Designing a minibinder against a Citrobacter fimbrial protein

Target, a fimbrial protein from Citrobacter: MDTQRIKLGLLSSAIGLLLSAQAFAADVVVTDAGKVHFKGNVVDSPCVVSAGDQGADLTVMLSDVALTQFYGASSSTSAGVAGNHKETFTINMEKCSSADVQNITFTFKGTPDTKDPTVLKNTSIATPAAVDVGIAIFDGATKLSLGTASGVLTIPAGETTGHKDFQADYYTTGTGVTKGAVDAVATFDVTFS

Starting minibinder: KKKYRWNMIVFNSGGMDPELVKKYQKKFRELSKKANKAKTEEEREKYEKMMDEVVDELEKALQ

Folding the sequences together gives this model.
Amino acid sequence: MDTQRIKLGLLSSAIGLLLSAQAFAADVVVTDAGKVHFKGNVVDSPCVVSAGDQGADLTVMLSDVALTQFYGASSSTSAGVAGNHKETFTINMEKCSSADVQNITFTFKGTPDTKDPTVLKNTSIATPAAVDVGIAIFDGATKLSLGTASGVLTIPAGETTGHKDFQADYYTTGTGVTKGAVDAVATFDVTFS
Amino acid sequence: KKKYRWNMIVFNSGGMDPELVKKYQKKFRELSKKANKAKTEEEREKYEKMMDEVVDELEKALQ
Repeated sequence: MDTQRIKLGLLSSAIGLLLSAQAFAADVVVTDAGKVHFKGNVVDSPCVVSAGDQGADLTVMLSDVALTQFYGASSSTSAGVAGNHKETFTINMEKCSSADVQNITFTFKGTPDTKDPTVLKNTSIATPAAVDVGIAIFDGATKLSLGTASGVLTIPAGETTGHKDFQADYYTTGTGVTKGAVDAVATFDVTFS
Repeated sequence: KKKYRWNMIVFNSGGMDPELVKKYQKKFRELSKKANKAKTEEEREKYEKMMDEVVDELEKALQ
């Protein structure tokens, strides 16, 4: 019974019994109109935000990088070295209000690397997973620390779209870099001013 | 000045399960919509905490 108490989220009062019999006969939570679901929000965001070609979902594929890319002068790895394998990704702004100029910044967040909290931690559990390397995000030539706002994207009054490009790259966080998989996860906030 | 929490970006150099990633990205997106729709800061913070938990779950599930 307790595992099914969640069913009560829709119409847990006595009135809910009258409505719960409508579509599925099983759990009222899944009784959407036929097999067509109309979901949406009206939000007060000045723009619709999408990343990449598929709206809000983005996976950035990084090409392989040689361990020797991270060598310093002595053929040993060094911290704070980019992989020179930047991959560009784009955040698109659409359906923006045309009444006013939009000034937009992006702030990336995620699990920080333990040794260098400005970059994303490698969360891969592959065998092997790379050690002492994470993912840095770049705004043009500038490495963008986690939690730091990007440069401003300005969308002039009268325009309804815009975009900003960023790059992701490998970035060493210690001197004991080892080969292996690198995976990382970021989220971002969009700030309008 | 308004801040909106939007979506999850996954950086992948190794063999992540793309269907697993899509599942978590979808869950994150649904919570983001609720956070952006929230009428109180307390409600917004609740959903933002749940979004952080989705990221943590994905990071633990990556292989």

All structures and outcomes described here came from comparing computer predictions, and none was measured.

1. Leu58Asp, in the binder's second helix, was predicted to bind worse than the starting design. Neither sequence could be placed reliably on the target, so no contact could account for the difference. The starting design remained the parent.

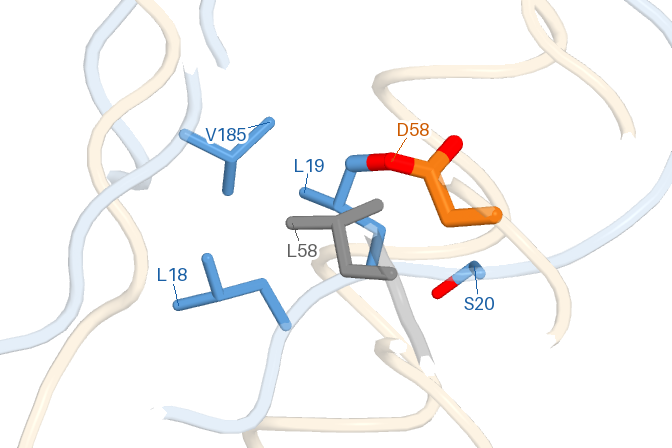
Leu58Asp with target Leu18, Leu19, Ser20 and Val185, showing the old side chain in gray, the new one in orange and the target in blue. Only one of the repeated predictions is pictured each time, with dashes for its possible hydrogen bonds; only those that persist from model to model count as bonds in the text.

2. With Trp6Arg in the binder's strand and Ser13Thr in the following loop, the modelled interface improved, and a credible pose emerged. Arg6 hydrogen-bonded to target Ser45, lay against Val49 and Phe188, and paired its backbone with Phe188. Thr13 packed against target Tyr170 and Val182 and formed hydrogen bonds with Val182 and Asp183. The binder's strand thus appeared anchored near both ends, although neither mutation could be credited alone. This design became the parent.

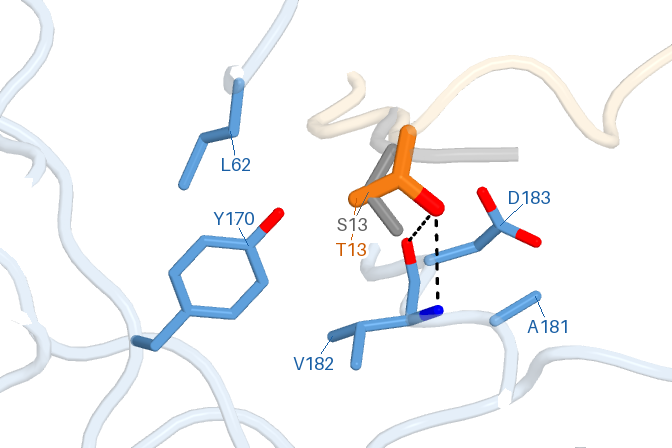
Ser13Thr with target Leu62, Tyr170, Ala181, Val182 and Asp183.

3. Gln25Met and Val55Ala, one in each helix, caused the modelled interface to deteriorate, leaving the pose uncertain. In the parent, Gln25 had rested on target Asp57 and hydrogen-bonded to the backbone of target Leu58, while Val55 had only grazed Val185 and Thr187. Methionine cannot reproduce that side-chain bond, but the two effects were not separated.

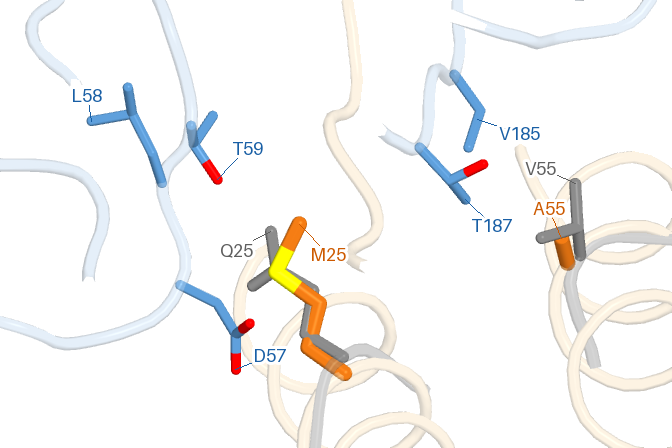
Gln25Met and Val55Ala, laid onto the parent's pose, with target Asp57, Leu58, Thr59, Val185 and Thr187.

4. The design carrying Lys3Ile, in the N-terminal loop, and Val21Met, in the first helix, was predicted to bind worse. Lys3 had lain against target Asp189, close to the like charge of Lys109, and Val21 had brushed target Thr59. Removing a possible repulsion might have been expected to help, but no dependable pose remained to explain the result.

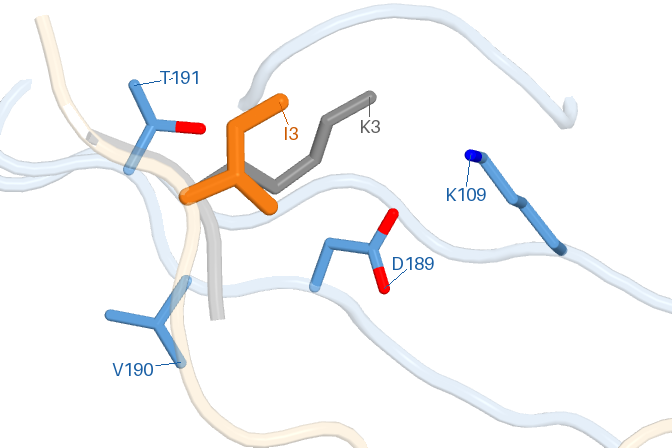
Lys3Ile with target Lys109, Asp189, Val190 and Thr191.

5. Tyr4Arg in the strand was combined with Phe28Glu and Leu62Val in the helices, and the modelled interface deteriorated sharply. No reliable pose survived. Tyr4 had packed against target Asp44, Ser45, Pro46 and Phe192, Phe28 had covered target Thr187, and binder Leu62 had just reached target Ile125. Two aromatic rings gave way to charged groups at once, so the loss could not be assigned to one position.

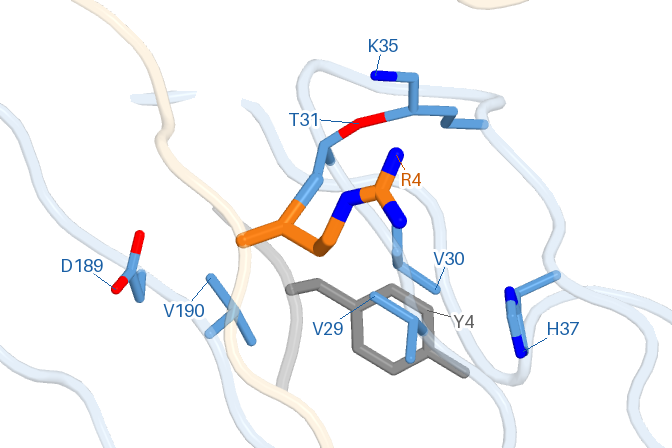
Tyr4Arg with target Val29, Val30, Thr31, Lys35, His37, Asp189 and Val190.

6. Lys37Arg, in the first helix, left the modelled interface about as good as before. The lysine had no stable contact with the target, and the arginine only skimmed Asp44. Binder Asn36 gained a contact with the same aspartate, while Asn7 lost a hydrogen bond to target Asp57. Exchanging one positive side chain for another at the periphery seemed to matter little, and the parent was kept.

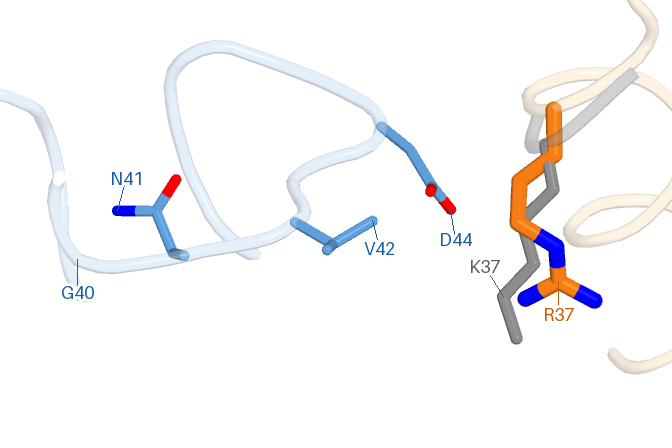
Lys37Arg with target Gly40, Asn41, Val42 and Asp44.

7. Tyr4Arg was made on its own, and the design was predicted to bind better. Arg4 kept the backbone pairing with target Val190 but gave up the tyrosine's hydrogen bond to Asp44 and all its packing. Further along the strand, Ile9 gained a contact with target Phe108, Asn12 rearranged its hydrogen bonds, and Thr13 lost contact with target Tyr170. These changes did not readily explain the gain. The result did suggest that the loss in design 5 had involved Phe28Glu, Leu62Val or both. Arg4 was carried forward.

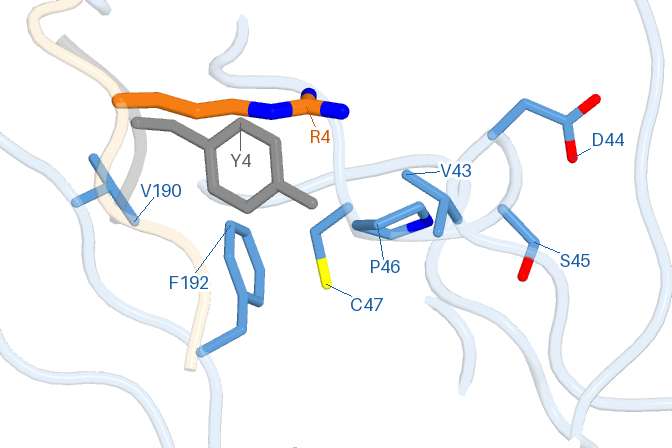
Tyr4Arg with target Val43, Asp44, Ser45, Pro46, Val190 and Phe192.

8. After Arg4Val and Arg5Tyr, the modelled interface deteriorated and the binder could no longer be positioned with confidence. These strand residues had contributed only the backbone pairing of Arg4 with target Val190 and a light touch of Arg5 on Phe188 and Asp189. Valine and tyrosine generally suit strands, so the cause was unclear.

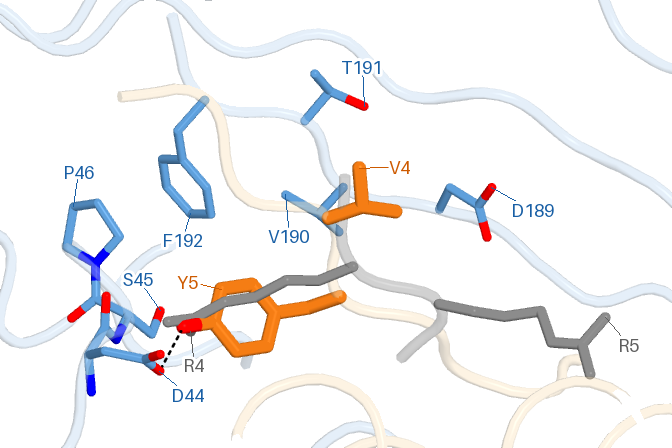
Arg4Val and Arg5Tyr with target Asp44, Ser45, Pro46, Asp189, Val190 and Phe192.

9. Arg5Ala, Asn7Tyr and Asn12Thr, all in the strand, improved the modelled interface greatly. Ala5 now paired with the backbone of target Val190, as Arg4 had done, and Lys3 paired with Phe192, suggesting that this end of the strand had shifted register. Tyr7 retained the asparagine's contacts with target Ala56 and Phe188, added packing against Val49 and Val190, and hydrogen-bonded to the Val49 backbone. Its ring and hydroxyl seemed well matched to a hydrophobic patch with a polar rim. Thr12, a β-branched residue favored in sheets, extended the asparagine's backbone pairing from target Val60 to Leu62, packed against Met61 and hydrogen-bonded to Asp183. All three mutations entered the parent, their individual shares unknown.

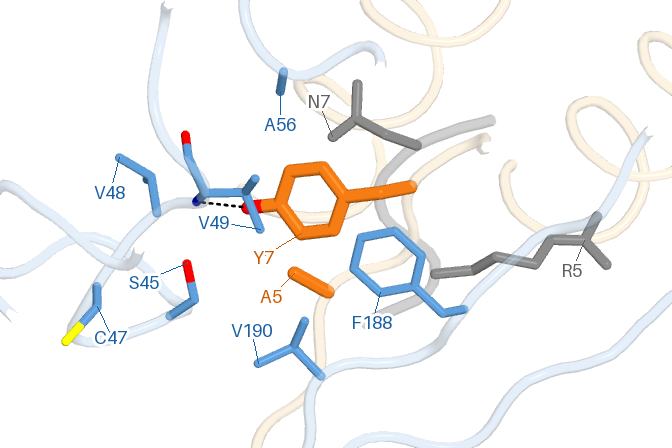
Arg5Ala and Asn7Tyr with target Val48, Val49, Ala56, Phe188 and Val190.

10. Lys3Ile returned alongside Lys26Pro and Ala35Asp, and the design was predicted to bind worse. Ile3 kept the lysine's contacts with target Phe192 and added Val43 and Ser45, but Lys2 lost target Thr191 and Val10 lost target Val185. Positions 26 and 35 made no lasting target contact before or after. Both lay in the first helix, which proline in particular could have disrupted, although isoleucine at position 3 had also been present in the weaker prediction for design 4.

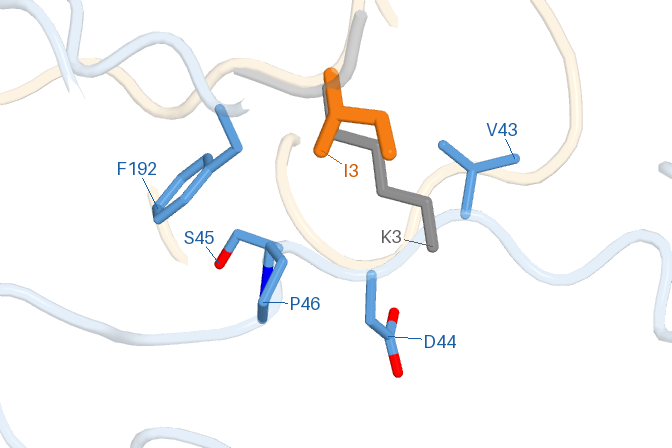
Lys3Ile with target Val43, Asp44, Ser45, Pro46 and Phe192.

11. The modelled interface improved with Pro18Met and Val55Ala. Pro18, in the first helix, had made no consistent contact, whereas the longer methionine reached target Thr59. Ala55 only grazed target Val185 and Thr187, where the valine had packed against Val185. Binder Glu59 gained a contact with target Thr123, and Gln25 lost its hydrogen bond to the backbone of target Leu58. The smaller alanine may have let the second helix settle differently, but neither mutation was isolated. Both were retained.

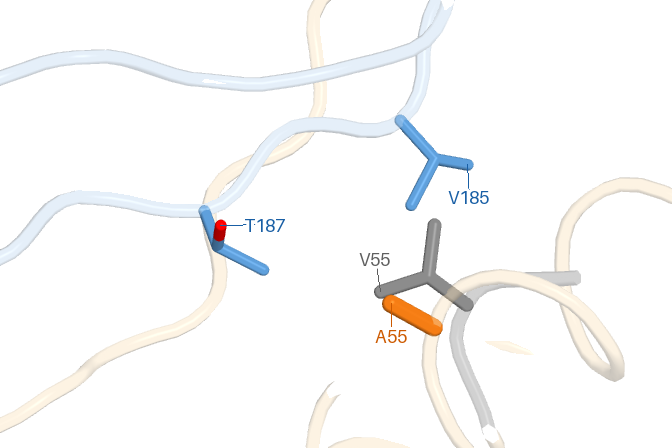
Val55Ala with target Val185 and Thr187.

12. Phe11Met in the strand, with Thr13Met and Met16Ile in the loop, gave a design predicted to bind worse. Met11 touched the same target residues as the phenylalanine (Val60, Phe89, Leu120, Ile135, Ile137 and Ala168), though a flexible chain may have filled this hydrophobic pocket less well than a ring. Met13 reached target Asp64 and Ala181 but lacked the threonine's side-chain hydrogen bond to the Val182 backbone. Ile16 scarcely met target Asp183, on which Met16 had rested. Any of these changes could have contributed.

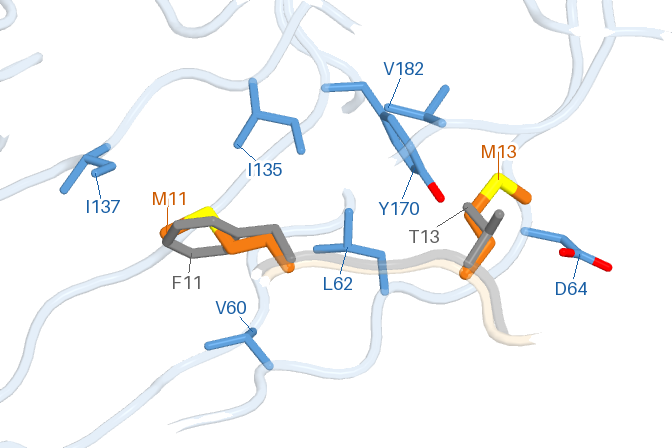
Phe11Met and Thr13Met with target Val60, Asp64, Ile135, Ile137, Tyr170 and Val182.

13. Lys2Ala, Ile9Tyr and Gln63Met were introduced together, and the modelled interface deteriorated severely. The pose became unreliable. Near the binder's ends, Lys2 had touched target Thr191 and Gln63 had touched target Ile125. Ile9, in mid-strand, had been enclosed by target Leu58, Val60, Phe89, Ala186 and Phe188. A bulky tyrosine in that site was the likeliest cause, although it was not tested alone.

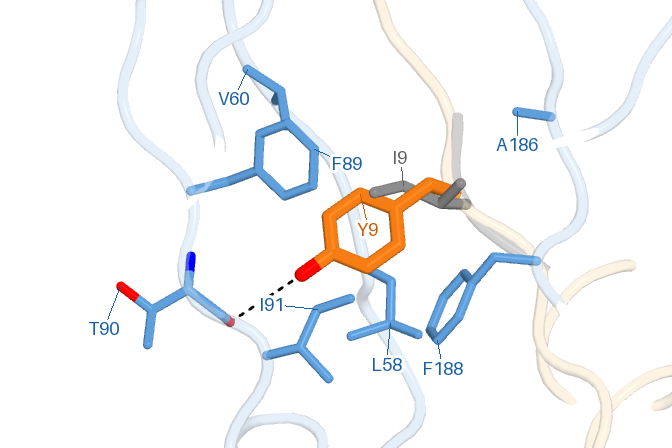
Ile9Tyr with target Leu58, Val60, Phe89, Ala186 and Phe188.

14. Lys2Pro and Gln25Met yielded a design predicted to bind better. Pro2 kept the lysine's contact with target Thr191 and may have stiffened the terminal loop. Met25 packed against target Asp57, whereas the glutamine had only brushed Gly55, Leu58 and Thr59. Unlike in design 3, the parent's Gln25 had no hydrogen bond to lose, which may explain why methionine was now accommodated. The pair was carried forward.

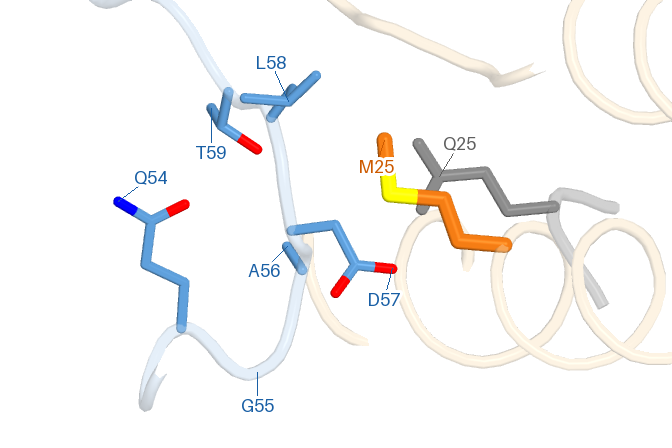
Gln25Met with target Gly55, Ala56, Asp57, Leu58 and Thr59.

15. With Ile9Glu and Lys37Leu, predicted binding was far worse. Glu9 kept the backbone pairing and most of the isoleucine's neighbors, but no longer packed against target Ala186. It placed a carboxylate among target Leu58, Val60, Phe89 and Phe188, where shedding water without a charged partner was probably costly. Leu37 went from the lysine's lack of contact to a faint touch on target Asn41 and Val42, making it the less likely cause. A new salt bridge between binder Arg44 and target Asp44 did not compensate.

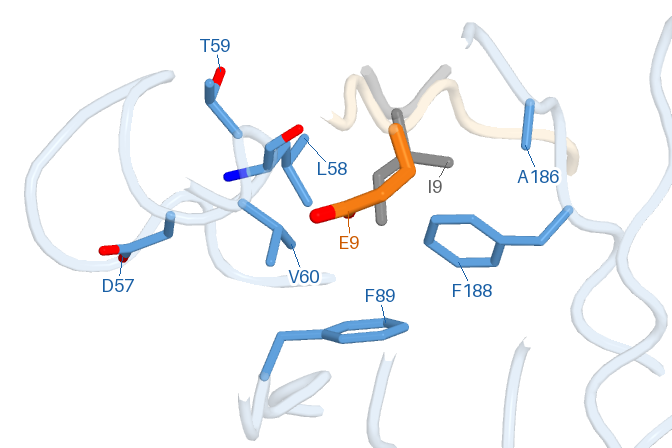
Ile9Glu with target Leu58, Val60, Phe89, Ala186 and Phe188.

16. Tyr7Ile and Met16Ile made the modelled interface deteriorate. Ile7 still paired with target Phe188 and packed against it and Val49, but lost the tyrosine's reach to Val190 and its hydrogen bond to the Val49 backbone. Hydrophobicity alone may have been insufficient there. Ile16 again drew back from target Asp183, so the loop mutation could also have been responsible.

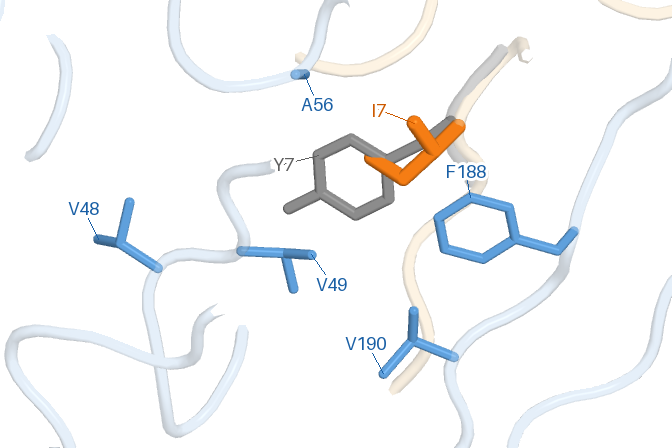
Tyr7Ile with target Val48, Val49, Ala56, Phe188 and Val190.

17. A design with Met16Val, Met25Phe and Asn36Ala was predicted to bind worse. Phe25 added target Leu58 to the methionine's contact with Asp57, and position 36 remained away from the target. Val16 hardly reached target Asp183, and Val10 lost its packing on target Val185, as in designs 12 and 16. This recurring pattern suggested that short, branched side chains suited position 16 poorly, though other mutations always accompanied them.

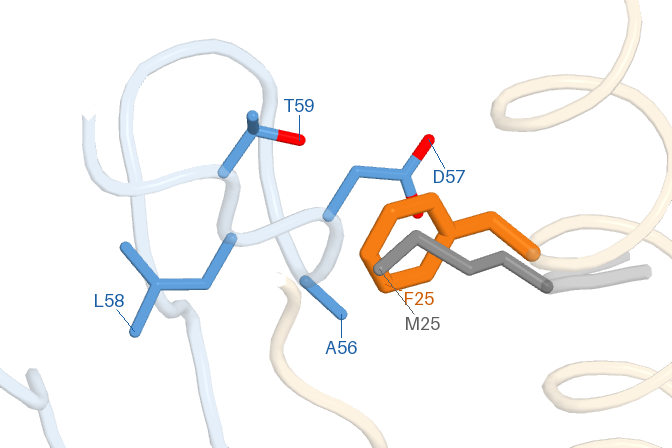
Met25Phe with target Ala56, Asp57, Leu58 and Thr59.

18. Ile9Thr and Arg44Leu left predicted binding essentially unchanged. Thr9 lost the isoleucine's contacts with target Val60 and Phe89, but kept Leu58, Ala186 and Phe188 and added a hydrogen bond to the backbone of target Leu58. Being compact, uncharged and β-branched, threonine may have fitted where tyrosine and glutamate had not, with its new bond offsetting the lost packing. Binder position 44, in the second helix, had no persistent target contact with either side chain. The parent was kept.

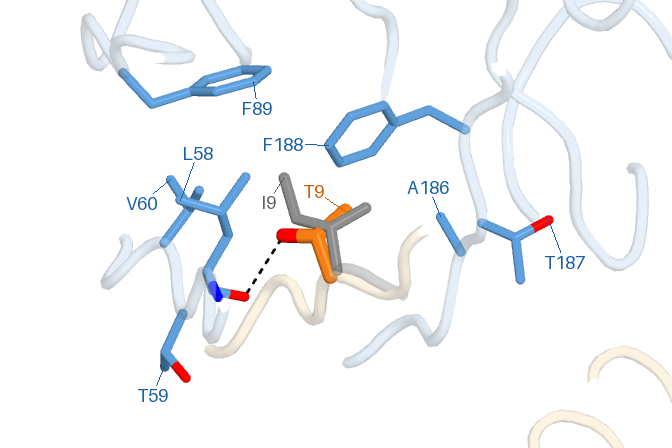
Ile9Thr with target Leu58, Val60, Phe89, Ala186 and Phe188.

The best overall was design 14, which had a confidently modelled interface and was predicted to bind far better than the starting design. It carried Lys2Pro, Tyr4Arg, Arg5Ala, Trp6Arg, Asn7Tyr, Asn12Thr, Ser13Thr, Pro18Met, Gln25Met and Val55Ala.

Final sequence: KPKRARYMIVFTTGGMDMELVKKYMKKFRELSKKANKAKTEEEREKYEKMMDEVADELEKALQ

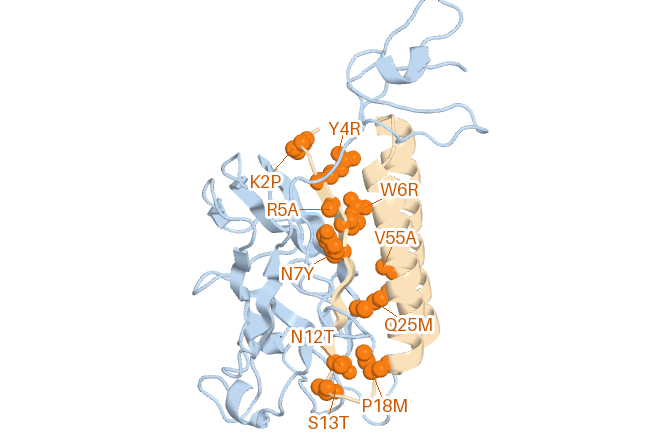
The final complex, with the target in pale blue, the binder in pale orange and the side chains that differ from the start as orange spheres.

For this target, the predictions favored a binder strand that paired its backbone with target Val182 to Phe192 on one side and Leu58 to Leu62 on the other. Alternating side chains carried the hydrophobic interface: tyrosine at binder position 7 against target Val49, Phe188 and Val190, isoleucine or threonine at 9 beside target Leu58 and Phe188, and phenylalanine at 11 in the pocket around target Phe89, Ile135 and Ile137. Alanine at 5 and threonines at 12 and 13 completed the favored arrangement, the threonines hydrogen-bonding to target Asp183 and Val182. Arg6 formed a salt bridge with target Asp189, despite the nearby Lys109.

Around the strand, the favored design placed long side chains at binder positions 16, 18 and 25, all methionines, against target Asp183, Thr59 and Asp57. Binder Phe28 covered target Thr187, Arg29 formed a salt bridge with target Asp57, and binder Leu58 and Glu59 lay against target Val185.

The predictions argued most strongly against a negative charge or a bulky ring at binder position 9. They also disfavored designs with a short, branched residue at 16, without the aromatic rings at 7, 11 or 28, or with proline in the middle of the first helix. Each of these warnings rested on mutations made in combination, and so identified a likely cause rather than an isolated one.